The starting design is a nanobody that lies across a largely helical face of a MarR family transcriptional regulator from Chitinophaga. The structures here are computed, and every effect on binding is a prediction drawn from them, not a measurement.

Target: MEKCVNNFESLQFILQVLGGKWKLHILSILYFGKKRFKELEREIEGISAKMLIKELKDLEAAGIVNRQTFNTVPITVEYSLTTGGLTMKPLLEQMNEWAIKFQQTK

Starting nanobody: QVQLQESGGGLVMTGGSLRLSCAVSGRTSSKTIIAWFRQAPGKEREFVSGMRWSRGSTYSADSVKDRFTISRDKTKNTVYLQMNSLKPEDTAVYYCAAGPLSLPLLALNSRNYQYWGQGTQVTVSS

Co-folded model of the target and the binder:
Amino acid sequence: MEKCVNNFESLQFILQVLGGKWKLHILSILYFGKKRFKELEREIEGISAKMLIKELKDLEAAGIVNRQTFNTVPITVEYSLTTGGLTMKPLLEQMNEWAIKFQQTK
Amino acid sequence: QVQLQESGGGLVMTGGSLRLSCAVSGRTSSKTIIAWFRQAPGKEREFVSGMRWSRGSTYSADSVKDRFTISRDKTKNTVYLQMNSLKPEDTAVYYCAAGPLSLPLLALNSRNYQYWGQGTQVTVSS
């Protein structure tokens, strides 16, 4: 019935969502609202389209990012944080605050 | 280095509009964000809206994103904050700030900005 709490497994999930070169940058942009693929690509220096597609698919599969297609001419595709992804906003704010405070004490 | 000068503040009735200007001069980079902060008496500076100077990407606080629009005119080296549907809670000194910020999330914290204007007062009366 009940699963033992395993802090190592929860930390591994955090790494899967936030780890790597690009995921935090993507989340940082989507923190402020929805974006089209080309807007994300233009904003993230050095990312290839292939890599951005992979990162977005990973975040979508993790339930953090939503991909929505609109029947416009031409077709519009937008990316945003899911309802679950939006719960990360306070966490991202606290991580930023912690990093600033920590670097100022060194 | 970067120099910033705000203008366009003043007194306006609730429901009204104002457009603030921030003249930007000096040396910028691909990472430069120009942002508006505001500070009401007795409160801390809070992020309002910002933009990546080079690419034009914009970021706004949730509390204002339906009412305020940030834009730029690169030929005039100016960033604008169009403020619509103003409320008494918007009363504050508005500051333009600049810094080389690689991640947009860093724009939220005033401590990440190296250059600041002198501020322009916005007063919204009922």

Numbering runs sequentially along each chain, not by an antibody scheme. The binder's CDR3 spreads L103, P104, L105 and L108 over a mostly hydrophobic patch of target L24, H25, S28, I29, Y31, F32 and L92. Binder F47 and Y59 close around target F32, while binder N109 and R111 reach target I100 and Q104. At the edges, binder R55 and D62 form salt bridges with target E45 and K89. Each mutant is built on the best design so far, the template, and compared with it.

The first mutant is Y59R+P104G. In CDR2, Y59 rests on target F32 and hydrogen-bonds to E43, while P104 covers target S28, I29 and F32. The pair leaves the nanobody a far weaker predicted binder, with no reliable placement on the target. Stripping two rings from around F32 is a plausible cause.

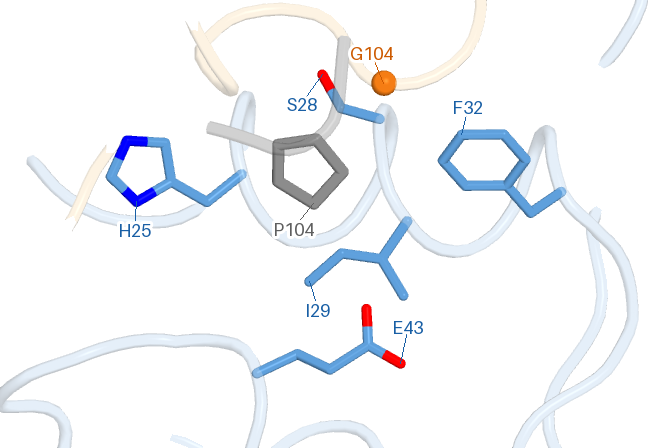
P104G, with the old side chain gray, the new one orange and target H25, S28, I29, F32 and E43 blue. Here and below, any dashes link polar atoms that lie close in one sampled model; the text goes by what most predictions agree on, which may be fewer bonds.

S102L+L106S changes two CDR3 residues that only graze target H25 and N96, respectively. Predicted affinity rises sharply, and this mutant becomes the template. L102 now lies against H25, S106 stays marginal, and the binder's L105 backbone gains a hydrogen bond to N96. Leucine has probably moved to where it can be buried, though neither change is tested alone.

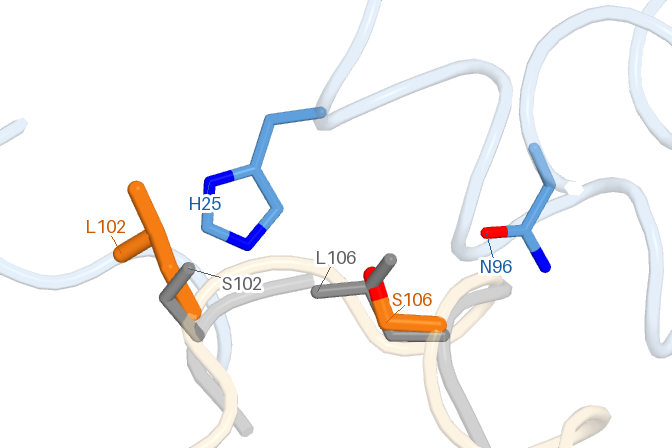
S102L+L106S beside target H25 and N96.

In R55G+N109K, the arginine being replaced pairs with target E45 and bonds to the R42 backbone; the asparagine bonds to target E97 and touches I100. With both changes in place, the modelled binder badly underperforms the template. No dependable pose emerges, perhaps because two edges of the interface are disturbed together.

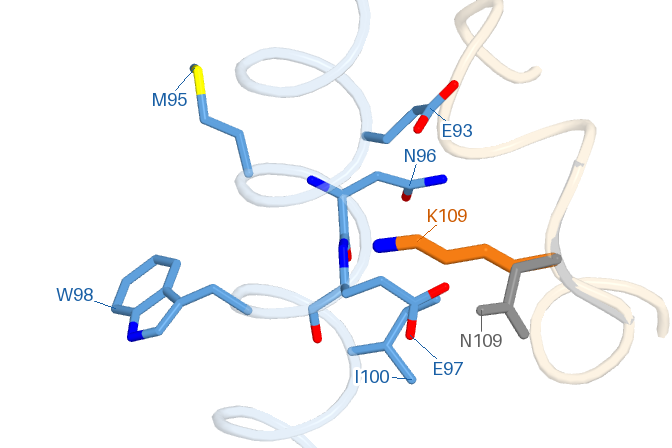
N109K overlaid on the template's pose, near target N96, E97 and I100.

R55D+S106Y replaces the same arginine, along with the serine skimming target N96. Affinity will probably fall steeply. Y106 does settle against N96, but D55 holds nothing. An aspartate is likely unwelcome near the acidic target residues E43 and E45.

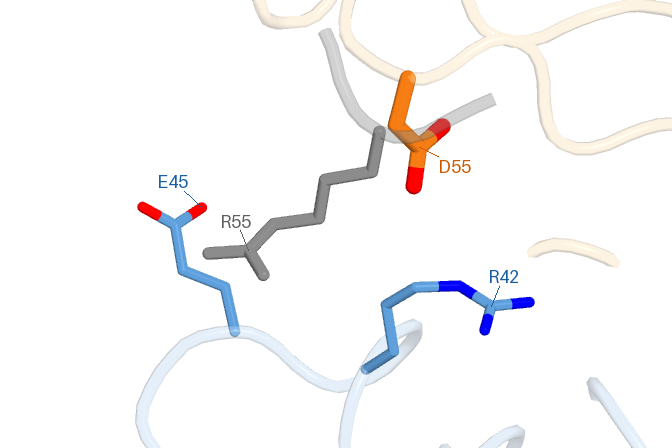
R55D beside target R42 and E45.

S106T+L108F alters that serine again, plus the leucine lying on target Y31 and F32. It leaves the nanobody a much weaker binder by prediction. The complex is too uncertain to read, although phenylalanine may be too bulky against those two rings.

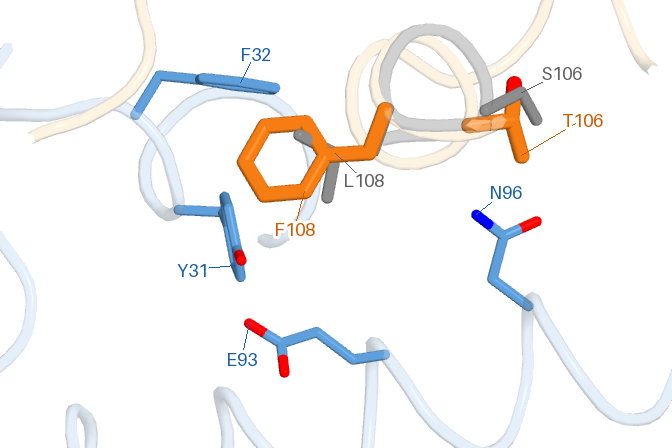
S106T+L108F overlaid on the template's pose, with target Y31, F32, E93 and N96.

Next is S30Y+L105Y. S30 in CDR1 hydrogen-bonds to target E45, and L105 nestles among target S28, Y31 and L92, with backbone bonds to S28 and N96. Computed affinity drops far below the template's. The binder finds no convincing seat, and I suspect tyrosine overfills the leucine's site.

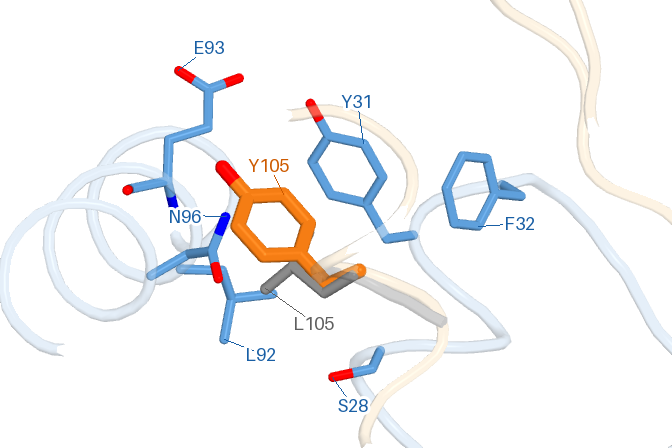
L105Y among target S28, Y31, L92 and N96.

L103S+L105M changes that same leucine and the one covering target L24 and H25. So altered, the binder is predicted to fall well short of the template. M105 keeps the old side-chain contacts and extends to target E93 and N96, whereas S103 lets go. Lost hydrophobic cover at 103 therefore seems the likelier cost.

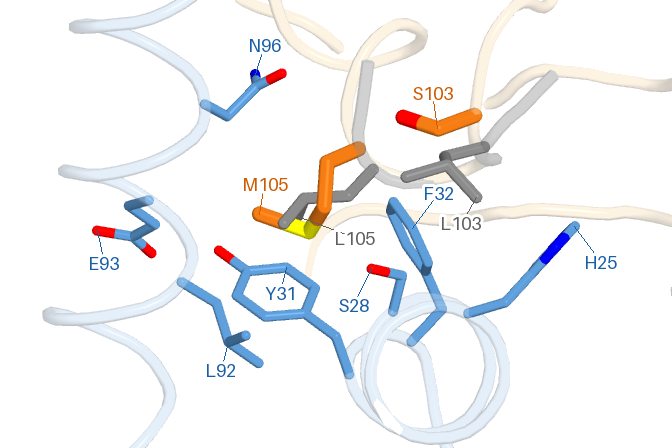
L103S+L105M with target H25, S28, Y31, L92, E93 and N96.

R55T+R111E replaces two arginines, one paired with target E45 and the other touching target I100 and bonding to Q104. Affinity is expected to increase, and both changes join the template. T55 leans on target R42 and hydrogen-bonds to E43, while E111 keeps only I100. Binder R52, T58 and Y59 gain contacts with target E43, K35 and I29, respectively. The shorter threonine may let CDR2 sit closer, though E111's share is unknown.

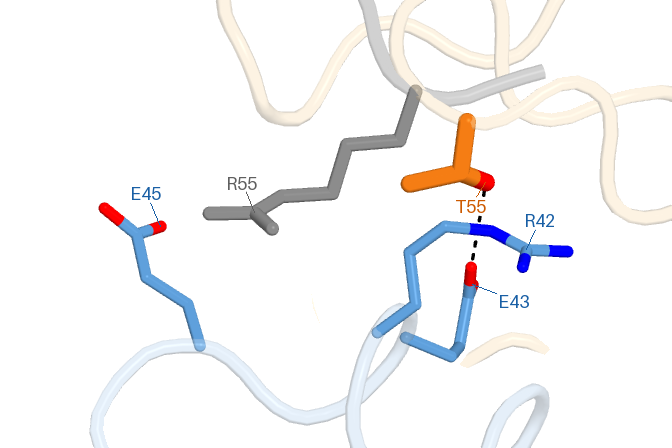
R55T beside target R42, E43 and E45.

In R52F+N109K, the outgoing arginine forms a salt bridge with target E43, and the asparagine now bonds to target N96 beside I100. The changes leave a far weaker predicted binder whose position is unresolved. Phenylalanine cannot replace the ion pair, and the lysine may add to the cost.

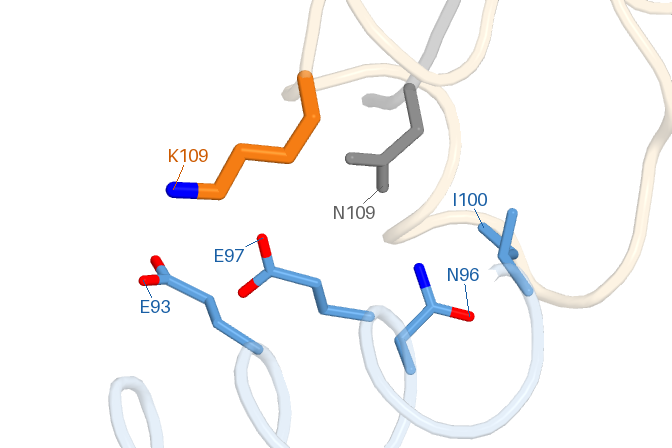
N109K near target E93, N96, E97 and I100.

T55G+N112G removes the threonine against target R42 and E43 and an asparagine brushing target N96 and I100. Modelled affinity is greatly decreased. Neither glycine holds the target, and the binder's R52 salt bridge and T58 backbone bond disappear too, suggesting that T55 steadies its loop.

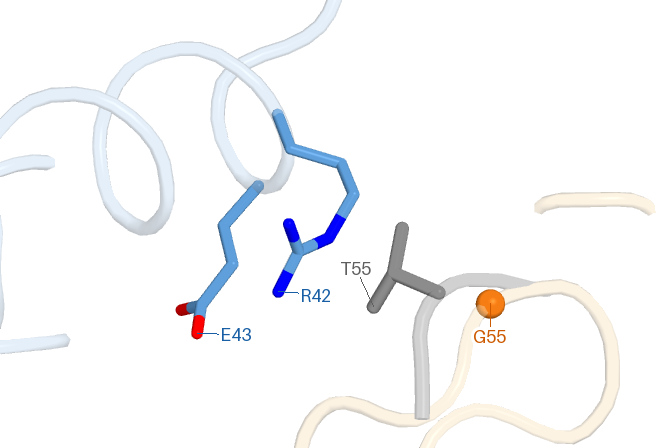
T55G beside target R42 and E43.

T55I+P104E replaces that threonine and the proline over target S28, I29 and F32. With these in place, the binder is expected to trail the template by a wide margin. I55 still touches target R42 and E43 but cannot offer a hydroxyl, and binder R52 loses its salt bridge. E104 bonds to target H25 and S28 yet sits close to E43, where repulsion probably offsets those gains.

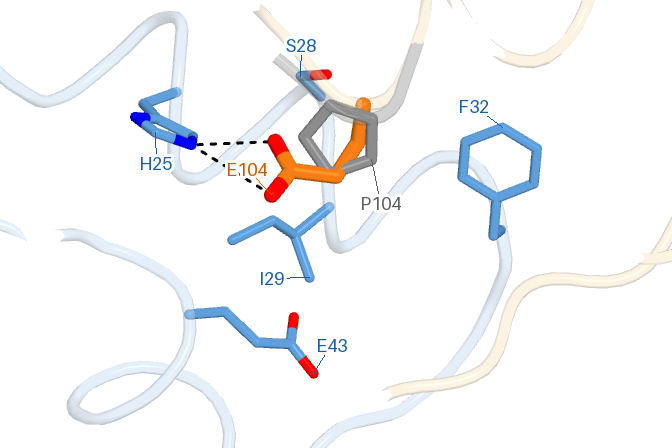
P104E among target H25, S28, I29, F32 and E43.

Y113L+Q114D changes two residues at the end of CDR3 that have no lasting contact with the target. Affinity will probably decrease a great deal. No clear pose remains, and the contacts do not explain why; these residues may support the loop's shape.

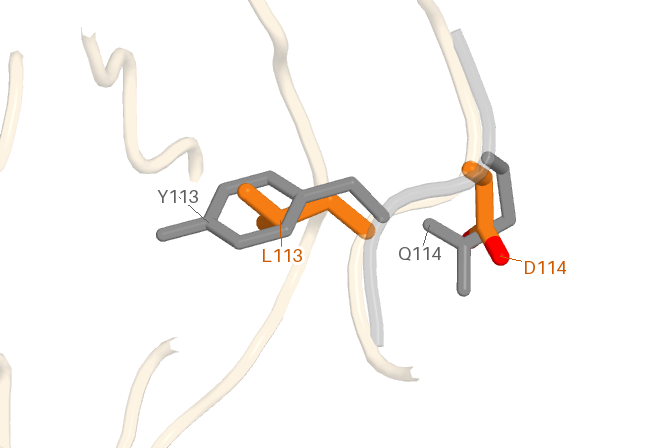
Y113L+Q114D overlaid on the template's pose, with no target residue near enough to draw.

P100G+L103Q replaces a CDR3 proline that stays off the target and the leucine on target L24 and H25. This makes for a much weaker binder in the model. Q103 retains H25 but loses L24. A polar amide probably suits this patch poorly, and glycine may loosen the loop.

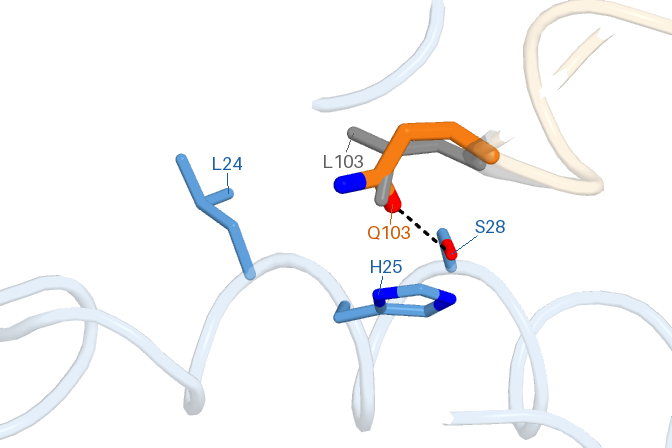
L103Q beside target L24, H25 and S28.

S30R+N109Y changes a serine now only grazing target E45 and the asparagine at target N96 and I100. Predicted affinity roughly matches that of the template, which is kept. R30 forms a salt bridge with E45, and Y109 lies along target N96, E97 and I100, bonding to the E93 backbone. Binder R52, T58 and Y59 each lose a contact, which may cancel the gains.

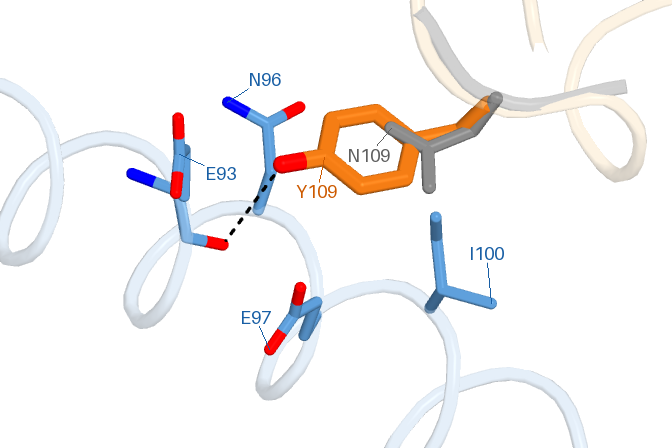
N109Y with target E93, N96, E97 and I100.

Y59V+P104I replaces the two rings that share target I29 and F32, the tyrosine also bonding to E43. Carrying both, the binder is predicted to do far worse than the template. I104 keeps the proline's partners, but V59 reaches only F32, and binder F47 slips off that ring. The tyrosine's lost reach looks the likelier cause.

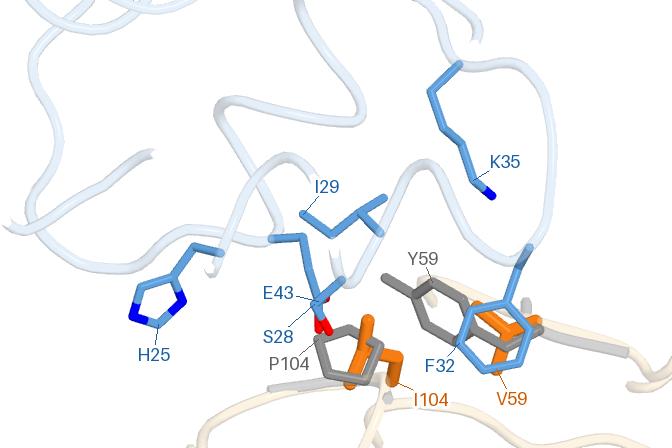
Y59V+P104I with target S28, I29, F32 and E43.

P104Y+L105Y changes the central pair, which spans target S28, I29, Y31, F32 and L92. Affinity should drop heavily, by prediction. The binder cannot be placed with any assurance, plausibly because two large rings do not fit where its backbone approaches S28.

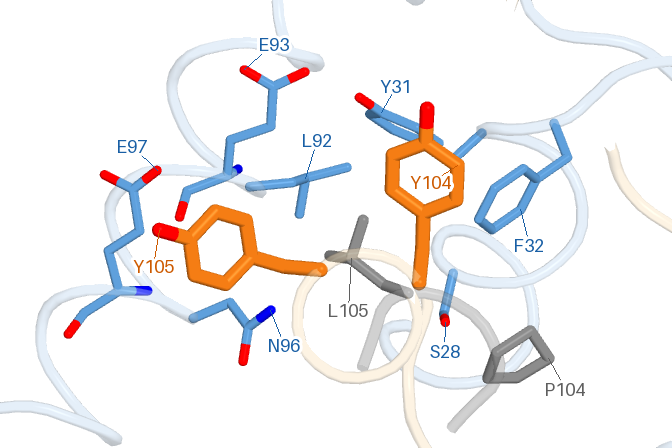
P104Y+L105Y overlaid on the template's pose, near target S28, Y31, F32 and L92.

R52F+L103N replaces the partner of target E43 and the leucine on target L24 and H25. The result is a far weaker predicted binder. F52 makes no lasting contact, N103 bonds to target N96 instead, and binder T55 loses its hold. Both loops seem to have shifted.

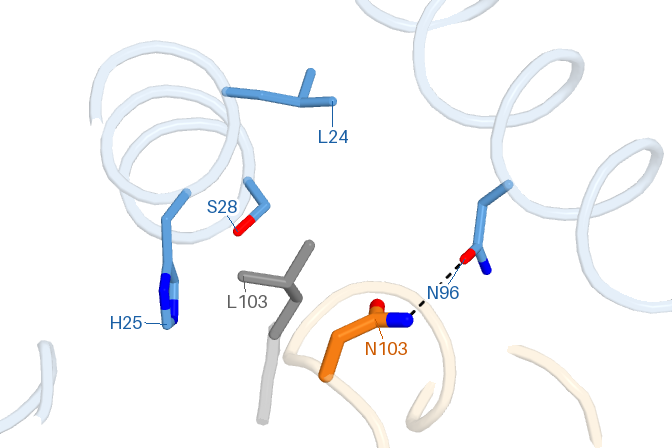
L103N with target L24, H25, S28 and N96.

T58G+L105S changes a threonine whose backbone bonds to target K35 and the leucine among target S28, Y31 and L92. Computed affinity falls far below the template's, with no trustworthy pose. Glycine could still make a backbone bond, so leaving the leucine's site underfilled is the more obvious suspect.

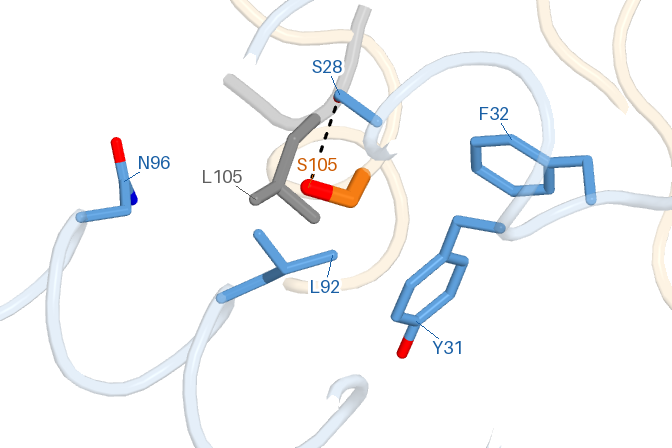
L105S among target S28, Y31, F32, L92 and N96.

The best design overall is S102L+L106S+R55T+R111E, predicted to bind far better than the starting nanobody.

Final nanobody: QVQLQESGGGLVMTGGSLRLSCAVSGRTSSKTIIAWFRQAPGKEREFVSGMRWSTGSTYSADSVKDRFTISRDKTKNTVYLQMNSLKPEDTAVYYCAAGPLLLPLSALNSENYQYWGQGTQVTVSS

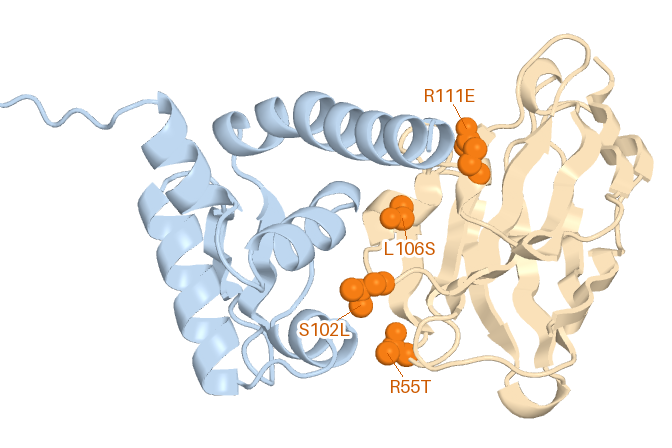
The final complex, with the target pale blue, the binder pale orange and the side chains that differ from the start as orange spheres.

For this target, the predictions favor a hydrophobic CDR3 of moderate bulk: L102 and L103 at target H25 and L24, P104 over I29 and F32, L105 between S28, Y31 and L92, and L108 against Y31 and F32. Serine suffices at 106. In CDR2 they favor polar groups around target E43, supplied by R52, T55, S57 and Y59, with the tyrosine ring joining binder F47 on target F32. The edges look more adaptable: binder 109 accepts tyrosine alongside S30R, and 111 accepts glutamate alongside R55T.

Because the changes come in pairs, preferences at single positions remain inferences. With that caveat, the predictions argue against aromatics at binder 104, 105 and 108, polar residues at 103 and 105, acids at 55 and 104, and lysine at 109. They also disfavor replacing R52 or Y59, adding glycines to CDR2 or CDR3, and disturbing Y113 and Q114.